Side chains at a nanobody's interface with a gamma-glutamylcyclotransferase family protein

The target is a gamma-glutamylcyclotransferase family protein from Gammaproteobacteria: MEHLVFVYGTLRQGESNHFLLRDSQFLGFWTTPPDYALYDLGEYPGMIPGRESICGEVYAVNETCLAALDKLEDIPVEYRREVMNTTFGHAWVYIYQDKSKLKNHIPSGDWCNR

The starting binder is a 123-residue nanobody: QVQLQESGGGLVQAGGSLRLSCTTSGFTLDRYLISWFRQAPGEEREFVGAILIIVDLMDYADSVKGRFTISRDNAKNTFYLQMNSLKTEDTAVYYCAASGVKGYRPSSSDGYWGQGTQVTVSS

A model of the two together, with the target as the first chain:
């Protein structure tokens, strides 16, 4: 069973955890509707509901890869999975849980151009 | 607190092999990335490879792919770097490091480093 995942942080191309997606199919770049906000948490970002557009990438992943991503994102403690509609289909996205840790706003909405 | 100690460095002729060990203590490591870096004299520290423990997945620098292999022994809290087909340009001090799974920057204040072990590859 294949899933779509929207990634916006350390899983993006050129970022530290991208190797987890190395065997997954890249579908394309995509920017969200203005329904989110992006924050720098030090070494990785967190996305929450808001009023901004966030730049990212969409991948098709198998269930083994999705399970690895869930472990990386410490579901459900640090992040939660939600469904978002993309031009490639319905994709999972990891939403940051603890709003009290959101100090450094990323106004561009782009972790890779922050 | 995770502590790391490298061993197994030495002098080896080009084309030869060495296995480095990184012994860890004091902590369950499943939320950590274990990395190998190296630093030649006068050079910046260079990424060699890493293992993401929670999913048992490895990544390697292009310069060492196919020659170097990371493995682990959970019973001994030990990680290995098997270095085959060694070249003189592999001469460096080799370090193991631990960082949280979400970060990949062992030089940050929340990373842990070993003391390093010298590898010298002679022609």
């Amino acid at each position: 069973m294949e899933h779509l995942v929207f990634v916006y942080g350390t899983l993006r191309q050129g970022e530290s955890n991208h190797f987890l997606l190395r065997d997954s199919q890249f579908l394309g770049f995509w920017t969200t509707p203005p329904d989110y906000a992006l924050y720098d948490l030090g070494e990785y970002p967190g996305m929450i509901p808001g009023r901004e557009s966030i730049c990212g990438e969409v991948y098709a992943v198998n269930e083994t890869c999705l399970a690895a991503l869930d472990k990386l994102e410490d579901i459900p403690v640090e992040y939660r999975r939600e469904v978002m509609n993309t031009t490639f289909g319905h994709a999972w996205v990891y939403i940051y849980q603890d709003k009290s840790k959101l100090k450094n706003h990323i106004p561009s909405g782009d972790w890779c151009n922050r | 607190q995770v502590q790391l100690q490298e061993s197994g460095g030495g002098l080896v002729q080009a084309g030869g092999s060495l296995r480095l060990s990184c012994t860890t203590s004091g902590f369950t490591l499943d939320r950590y990335l274990i990395s190998w870096f190296r630093q030649a004299p006068g050079e910046e520290r260079e990424f060699v490879g890493a293992i993401l423990i929670i999913v048992d997945l490895m990544d390697y620098a292009d310069s060492v792919k196919g020659r170097f292999t990371i493995s682990r022994d959970n019973a001994k809290n030990t990680f290995y770097l098997q270095m085959n087909s060694l070249k003189t340009e592999d001469t460096a001090v080799y370090y193991c490091a631990a960082s949280g799974v979400k970060g990949y920057r062992p030089s940050s204040s929340d990373g842990y480093w070993g003391q390093g072990t010298q590898v010298t590859v002679s022609s």

The site spans two helical patches of the target, one with Asn17, Phe19 and Leu20, the other with Ala68, Lys71 and Leu72. Nearby loops add Ser16, Arg22, Glu43 and Tyr44. All three of the nanobody's binding loops, CDR1 to CDR3, take part. Numbering is sequential along each chain and follows no antibody scheme.

Every structure and outcome here is a computed prediction, untested by experiment. Each trial makes one replacement in the best binder so far, the incumbent, and ranks the variant against it.

Lys102 in CDR3 rests against the target's Tyr44, Leu72 and Tyr79 and forms a salt bridge with Glu73. Is binding enhanced by K102H? Yes, it is predicted to be, and the variant becomes the incumbent. Histidine retains only the Tyr44 and Leu72 contacts. Its flat ring may suit these neighbours well enough to outweigh the lost charge pair.

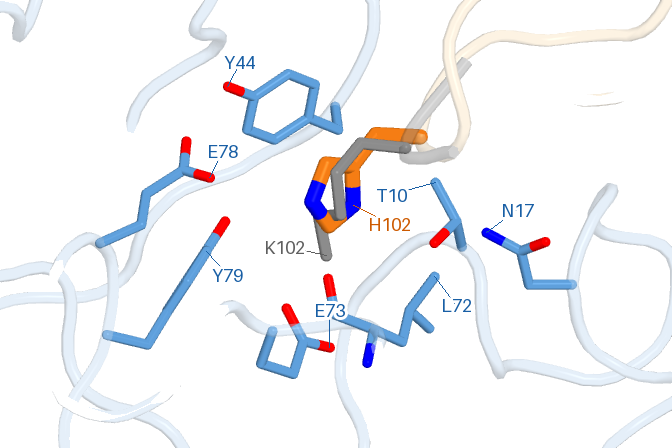
K102H, with the old side chain gray, the new one orange and target residues, including Tyr44, Leu72 and Glu73, blue. Each close-up shows one of several predicted models, with close polar atoms joined by dashes; a bond that most other predictions lack is treated as absent in the text.

The binder's His102 now lies against the target's Tyr44 and Leu72. Which direction does binding move with H102S? Sharply downward in the prediction, with no reliable bound arrangement. Serine is probably too small to cover the surface that both lysine and histidine reach.

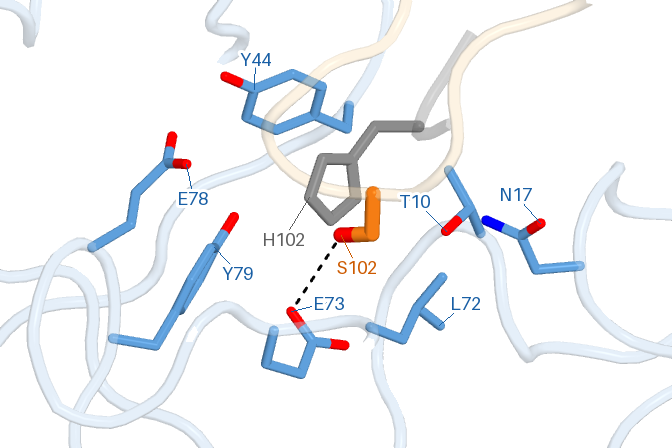
H102S beside the target's Tyr44, Leu72 and Tyr79.

Next along CDR3, Gly103 hydrogen-bonds through its backbone to the target's Ser16. Is G103K positive, negative or null for affinity? Strongly negative, by prediction, and the binder cannot be placed with confidence. The loop may need glycine's backbone freedom, or may lack room for a long side chain.

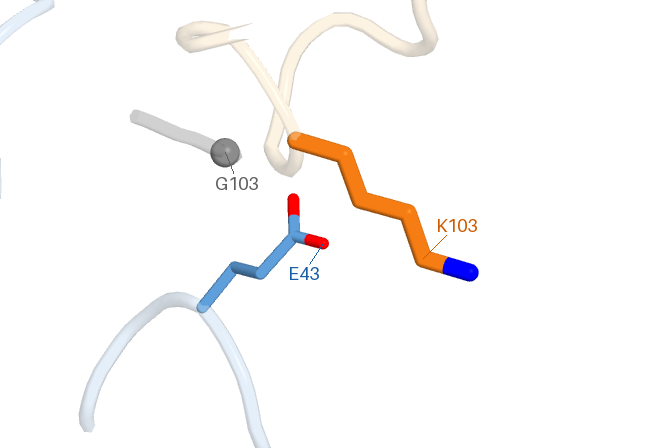
G103K near the target's Glu43.

Arg31 in CDR1 hydrogen-bonds to the backbone of the target's Lys71 and Leu72 and leans on Asp74. Suppose R31N were present: would this be a poorer binder? Yes, a far poorer one is predicted, with no dependable pose. Asparagine can donate hydrogen bonds, but is probably too short to reach the backbone at this helix end.

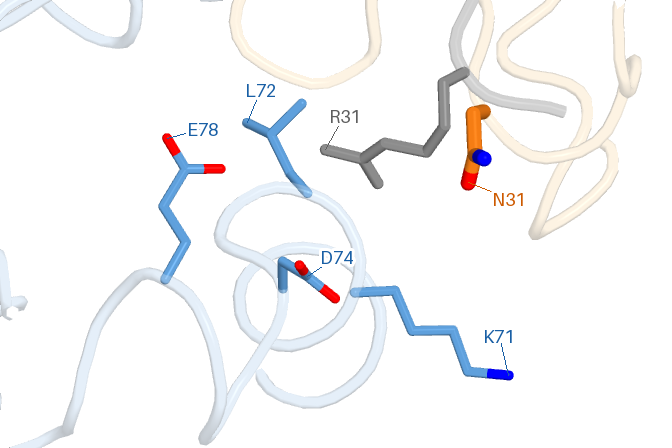
R31N with the target's Lys71, Leu72 and Asp74.

In the incumbent, Leu57 of CDR2 only grazes the target's Phe19 and Leu20. Does L57A enhance binding? Yes, computed binding improves, and Ala57 joins His102 in the incumbent. Alanine grazes the same residues, while the binder's Arg105 gains packing and a salt bridge with the target's Glu43. Shedding bulk that contributes little may let the nanobody seat itself better.

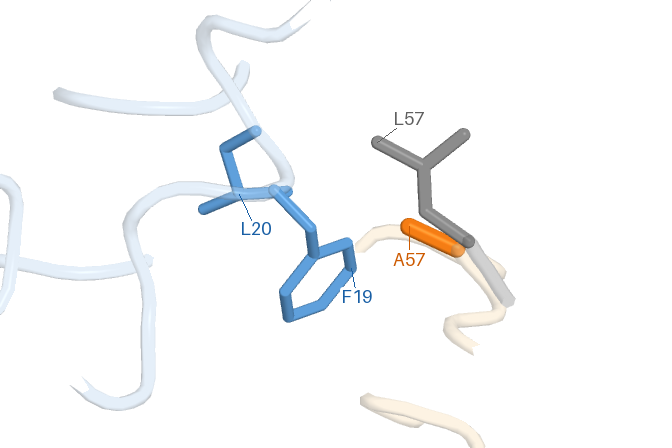
L57A next to the target's Phe19 and Leu20.

Asp59 in CDR2 touches the target's Phe19. Which way does binding go with D59Y? Downward, according to the prediction. Tyrosine also touches Phe19, so the contacts do not explain the loss. Charge may matter, since the aspartate pairs with the target's Arg22 in the starting design, although not in this incumbent.

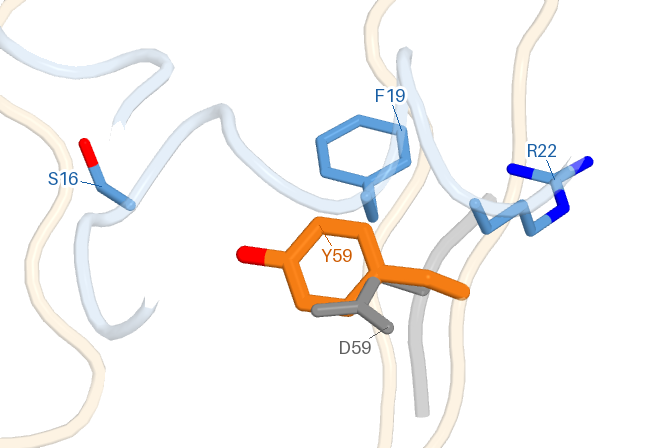
D59Y with the target's Ser16, Phe19 and Arg22.

The binder's Ala57 makes only light contact with the target's Phe19 and Leu20. How does A57Y rate for affinity: positive, negative or null? Very negative, as modelled, and no convincing complex emerges. With alanine ahead of leucine and tyrosine far behind, space here appears tight.

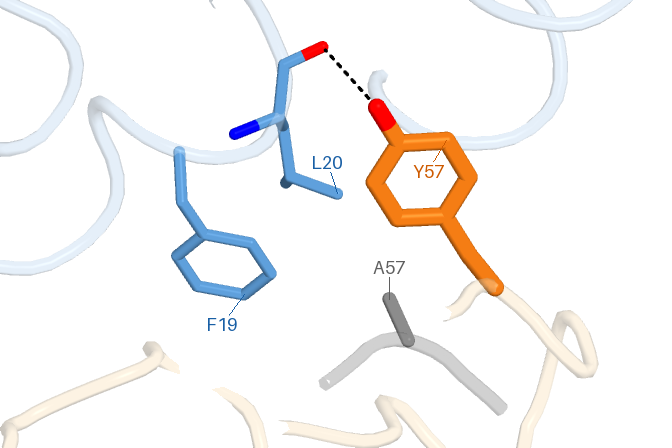
A57Y beside the target's Phe19 and Leu20.

The binder's His102 now contacts the target's Tyr44 and makes a backbone hydrogen bond to Ser16. With H102P, would the nanobody bind less well? Yes, much less well in the prediction. The pose shifts and proline finds no lasting contact. The binder's Val101 leaves the target's Asn17 and Leu72 for Glu43, against which the binder's Arg105 no longer packs. Proline restricts the backbone and lacks an amide hydrogen, so it probably distorts the loop.

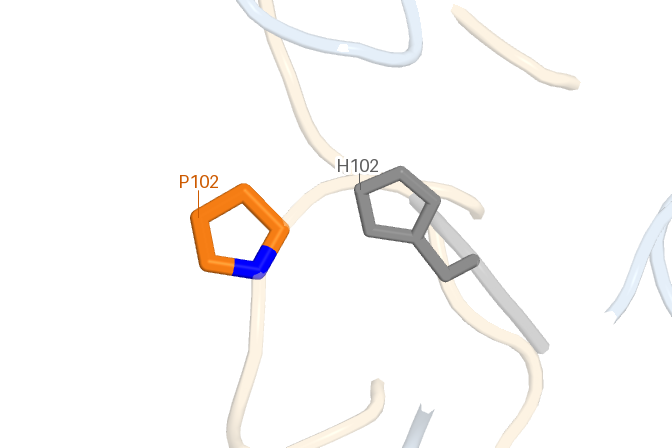
H102P, with the incumbent overlaid on the variant's pose.

Val55 in CDR2 sits against the target's Ala68 and Lys71. Is binding enhanced in the V55A variant? No, predicted binding is diminished. Alanine keeps Ala68 but loses Lys71, and the binder's Arg105 stops packing against the target's Glu43. Valine's branches seem to help it span this turn of helix.

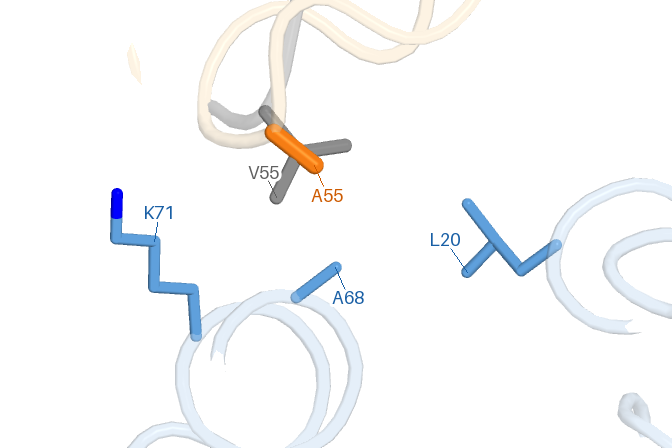
V55A with the target's Leu20, Ala68 and Lys71.

Leu52 in CDR2 nestles against the target's Phe19 and Leu20. Where does L52Y take binding? Steeply downward, as computed. Tyrosine hydrogen-bonds to the target's Asn17 and Ser16 backbone and touches Asn17, Phe19 and Leu72. Among other changes, however, the binder's Val101 and His102 lose their backbone bonds to Asn17 and Ser16. The larger ring appears to win its contacts at CDR3's expense.

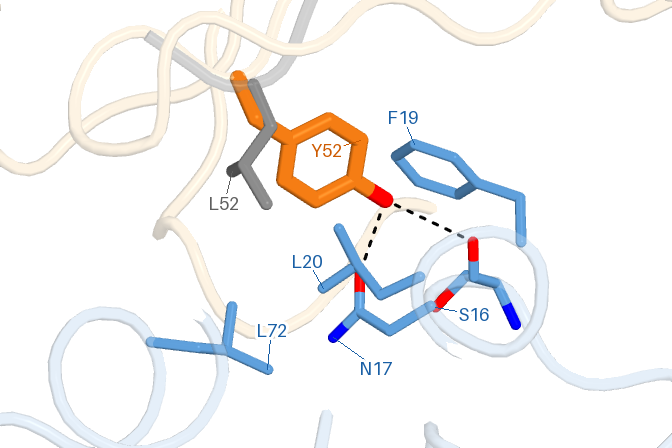
L52Y among the target's Ser16, Asn17, Phe19, Leu20 and Leu72.

The binder's Arg31 still holds the backbone of the target's Lys71 and Leu72 and touches Asp74. Is R31F a plus, a minus or neutral for affinity? A large minus is predicted, and the binding position becomes uncertain. Phenylalanine has neither a side-chain hydrogen-bond donor nor a positive charge, which likely makes it a poor match for this polar spot.

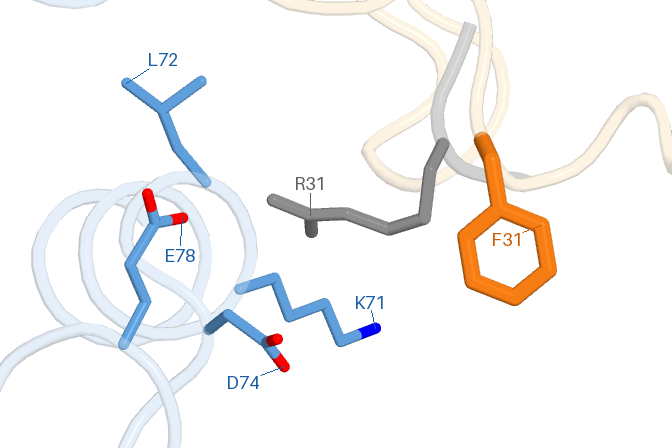
R31F overlaid on the incumbent's pose, with the target's Lys71, Leu72 and Asp74.

Val101 in CDR3 touches the target's Leu72, and its backbone hydrogen-bonds to Asn17. Suppose the binder carried V101L: would it be weaker? Yes, it is expected to be. Leucine merely brushes the target's Leu72 and Glu78. The binder's His102 switches its backbone bond from Ser16 to Asn17, and its Arg31 trades the bonds to the target's backbone for a salt bridge with Asp74. The extra length may push neighbouring contacts out of register.

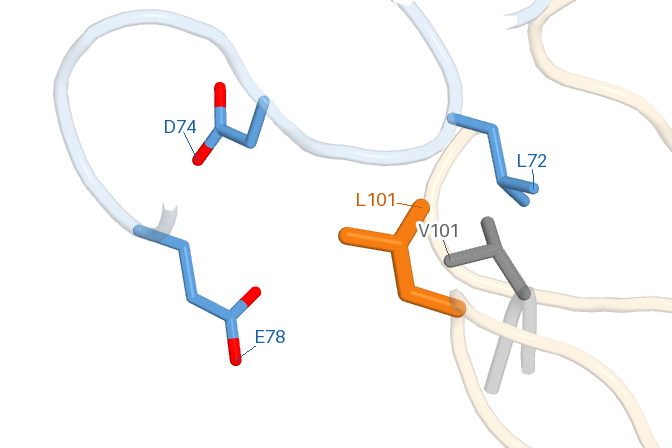
V101L near the target's Leu72, Asp74 and Glu78.

V101M gives the binder a flexible, unbranched side chain at that same position by the target's Asn17 and Leu72. Is binding enhanced? No, modelled binding falls. Methionine reaches Leu72 but loses the Asn17 bond, and the binder's Arg31 again swaps its backbone partners for the target's Asp74. Both longer residues disturb the same bonds, suggesting that compact valine fits better.

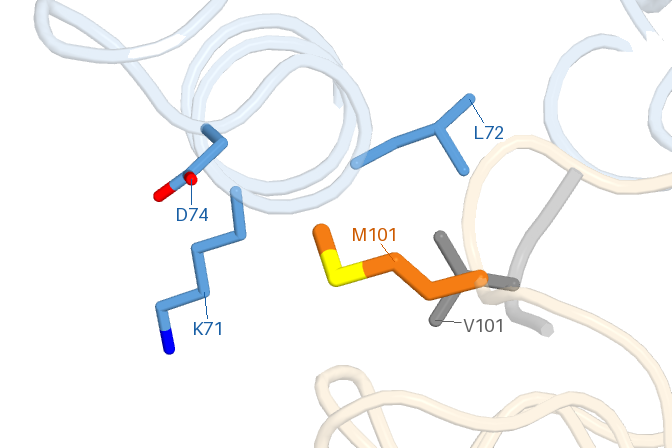
V101M with the target's Lys71, Leu72 and Asp74.

Ile54 in CDR2 lies against the target's Lys71. In which direction does I54W move binding? Far downward, in the prediction, leaving no well-defined complex. Tryptophan is also hydrophobic, so its bulk and shape are the likelier problem.

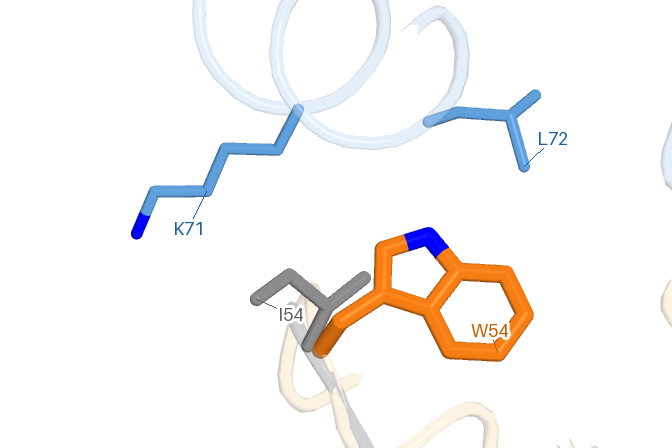
I54W beside the target's Lys71 and Leu72.

I54E puts a negative charge where the binder's Ile54 meets the target's Lys71. Is that positive, negative or null for affinity? Strongly negative, as computed. Glutamate only skims the lysine and forms no salt bridge, and the binder's His102 loses its bond to the target's Ser16. The useful contact here is probably with lysine's hydrocarbon stem.

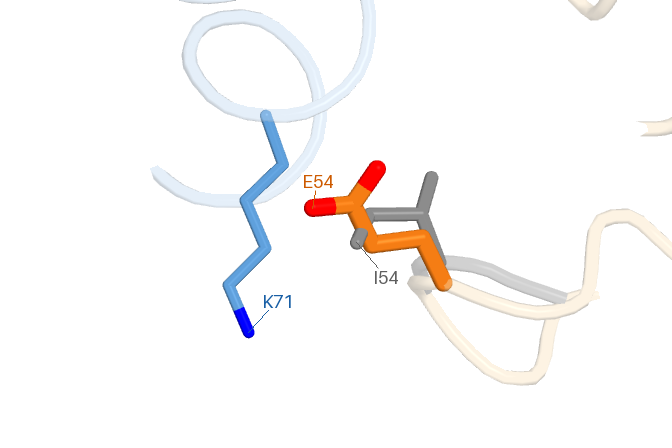
I54E next to the target's Lys71.

R31Y brings a ring with a hydroxyl to where the binder's Arg31 meets the target's Lys71, Leu72 and Asp74. Would this make a poorer binder? Yes, a much poorer one by prediction, with no trustworthy placement. As with asparagine and phenylalanine, the likely shortfall is arginine's combination of reach, charge and hydrogen-bond donors.

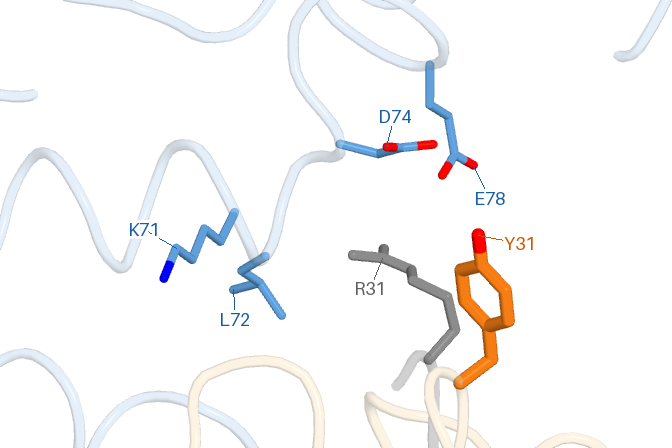
R31Y with the target's Lys71, Leu72, Asp74 and Glu78.

Tyr104 in CDR3 rests on the target's Ser16 and hydrogen-bonds to its backbone. Does Y104H enhance binding? No, predicted binding is essentially unaltered, and the incumbent stays. Histidine has little contact with Ser16. The binder's Arg105 releases the target's Glu43, while its Asp59 gains a salt bridge to the target's Arg22, so losses and gains may cancel.

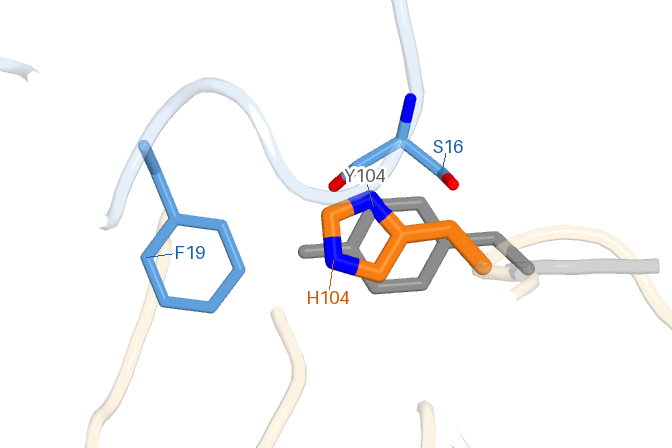
Y104H near the target's Ser16 and Phe19.

Arg105 in CDR3 forms a salt bridge with the target's Glu43 but also lies near the target's like-charged Arg114. Which way does binding move with R105N? Nowhere much; the prediction stays about flat, and arginine is retained. Asparagine scarcely reaches Glu43, and the binder's Asp59 again pairs with the target's Arg22. That gain and the relief from repulsion may offset the lost bridge.

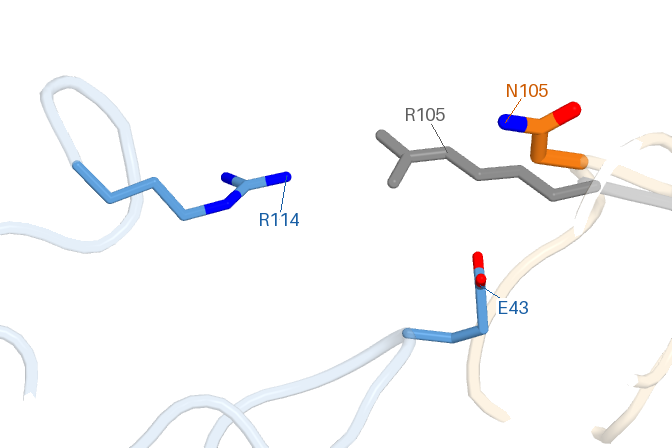
R105N with the target's Glu43 and Arg114.

Leu33 in CDR1 has no consistent contact with the target. Does L33Y rate as positive, negative or null for affinity? Strongly positive in the prediction, and it enters the incumbent. Tyrosine hydrogen-bonds to the target's Asn17 and presses against Phe19. Elsewhere, the binder's Asp59 pairs with the target's Arg22, while its Leu52 and Arg105 let go of the target's Phe19 and Glu43, respectively. The longer side chain probably fills unused space, with partners for both ring and hydroxyl.

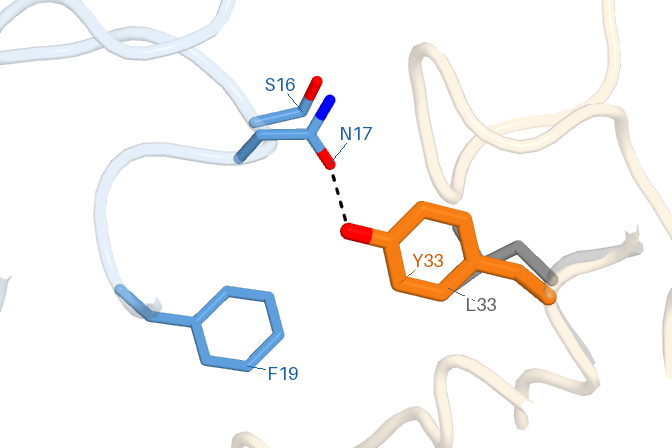
L33Y beside the target's Ser16, Asn17 and Phe19.

The top-ranked design in the series is L33Y+L57A+K102H, predicted to bind far better than the start and with a confidently modelled interface: QVQLQESGGGLVQAGGSLRLSCTTSGFTLDRYYISWFRQAPGEEREFVGAILIIVDAMDYADSVKGRFTISRDNAKNTFYLQMNSLKTEDTAVYYCAASGVHGYRPSSSDGYWGQGTQVTVSS

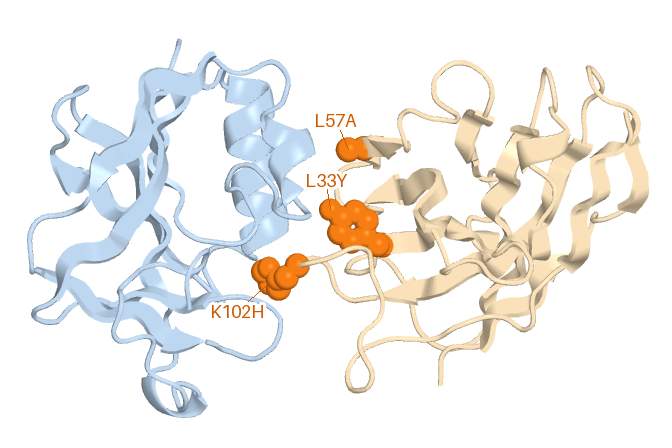
The whole final complex, with the target pale blue, the binder pale orange and the side chains of L33Y+L57A+K102H as orange spheres.

So what does this target want from a binder? Around its Ser16, Asn17, Phe19 and Leu20, the predictions favor a tyrosine at binder position 33 that both packs and hydrogen-bonds, leucine over tyrosine at 52, and a small residue at 57. Aspartate at 59 can pair with the target's Arg22. Along the target's helix from Ala68 to Leu72, they favor modest branched hydrophobics at binder positions 54, 55 and 101, with arginine at 31 to bond to the backbone. In CDR3, they prefer histidine at 102, against the target's Tyr44, followed by glycine at 103. Positions 104 and 105 look more forgiving, on the evidence of one replacement each.

The predictions argue against large aromatics at binder positions 52, 54, 57 and 59, a negative charge at 54, longer side chains at 101, and cutting 55 or 102 down to a very small residue. They also disfavor replacing the binder's Arg31 or restricting the backbone at 102 and 103. An added contact appears most useful when it leaves the existing backbone hydrogen bonds in place.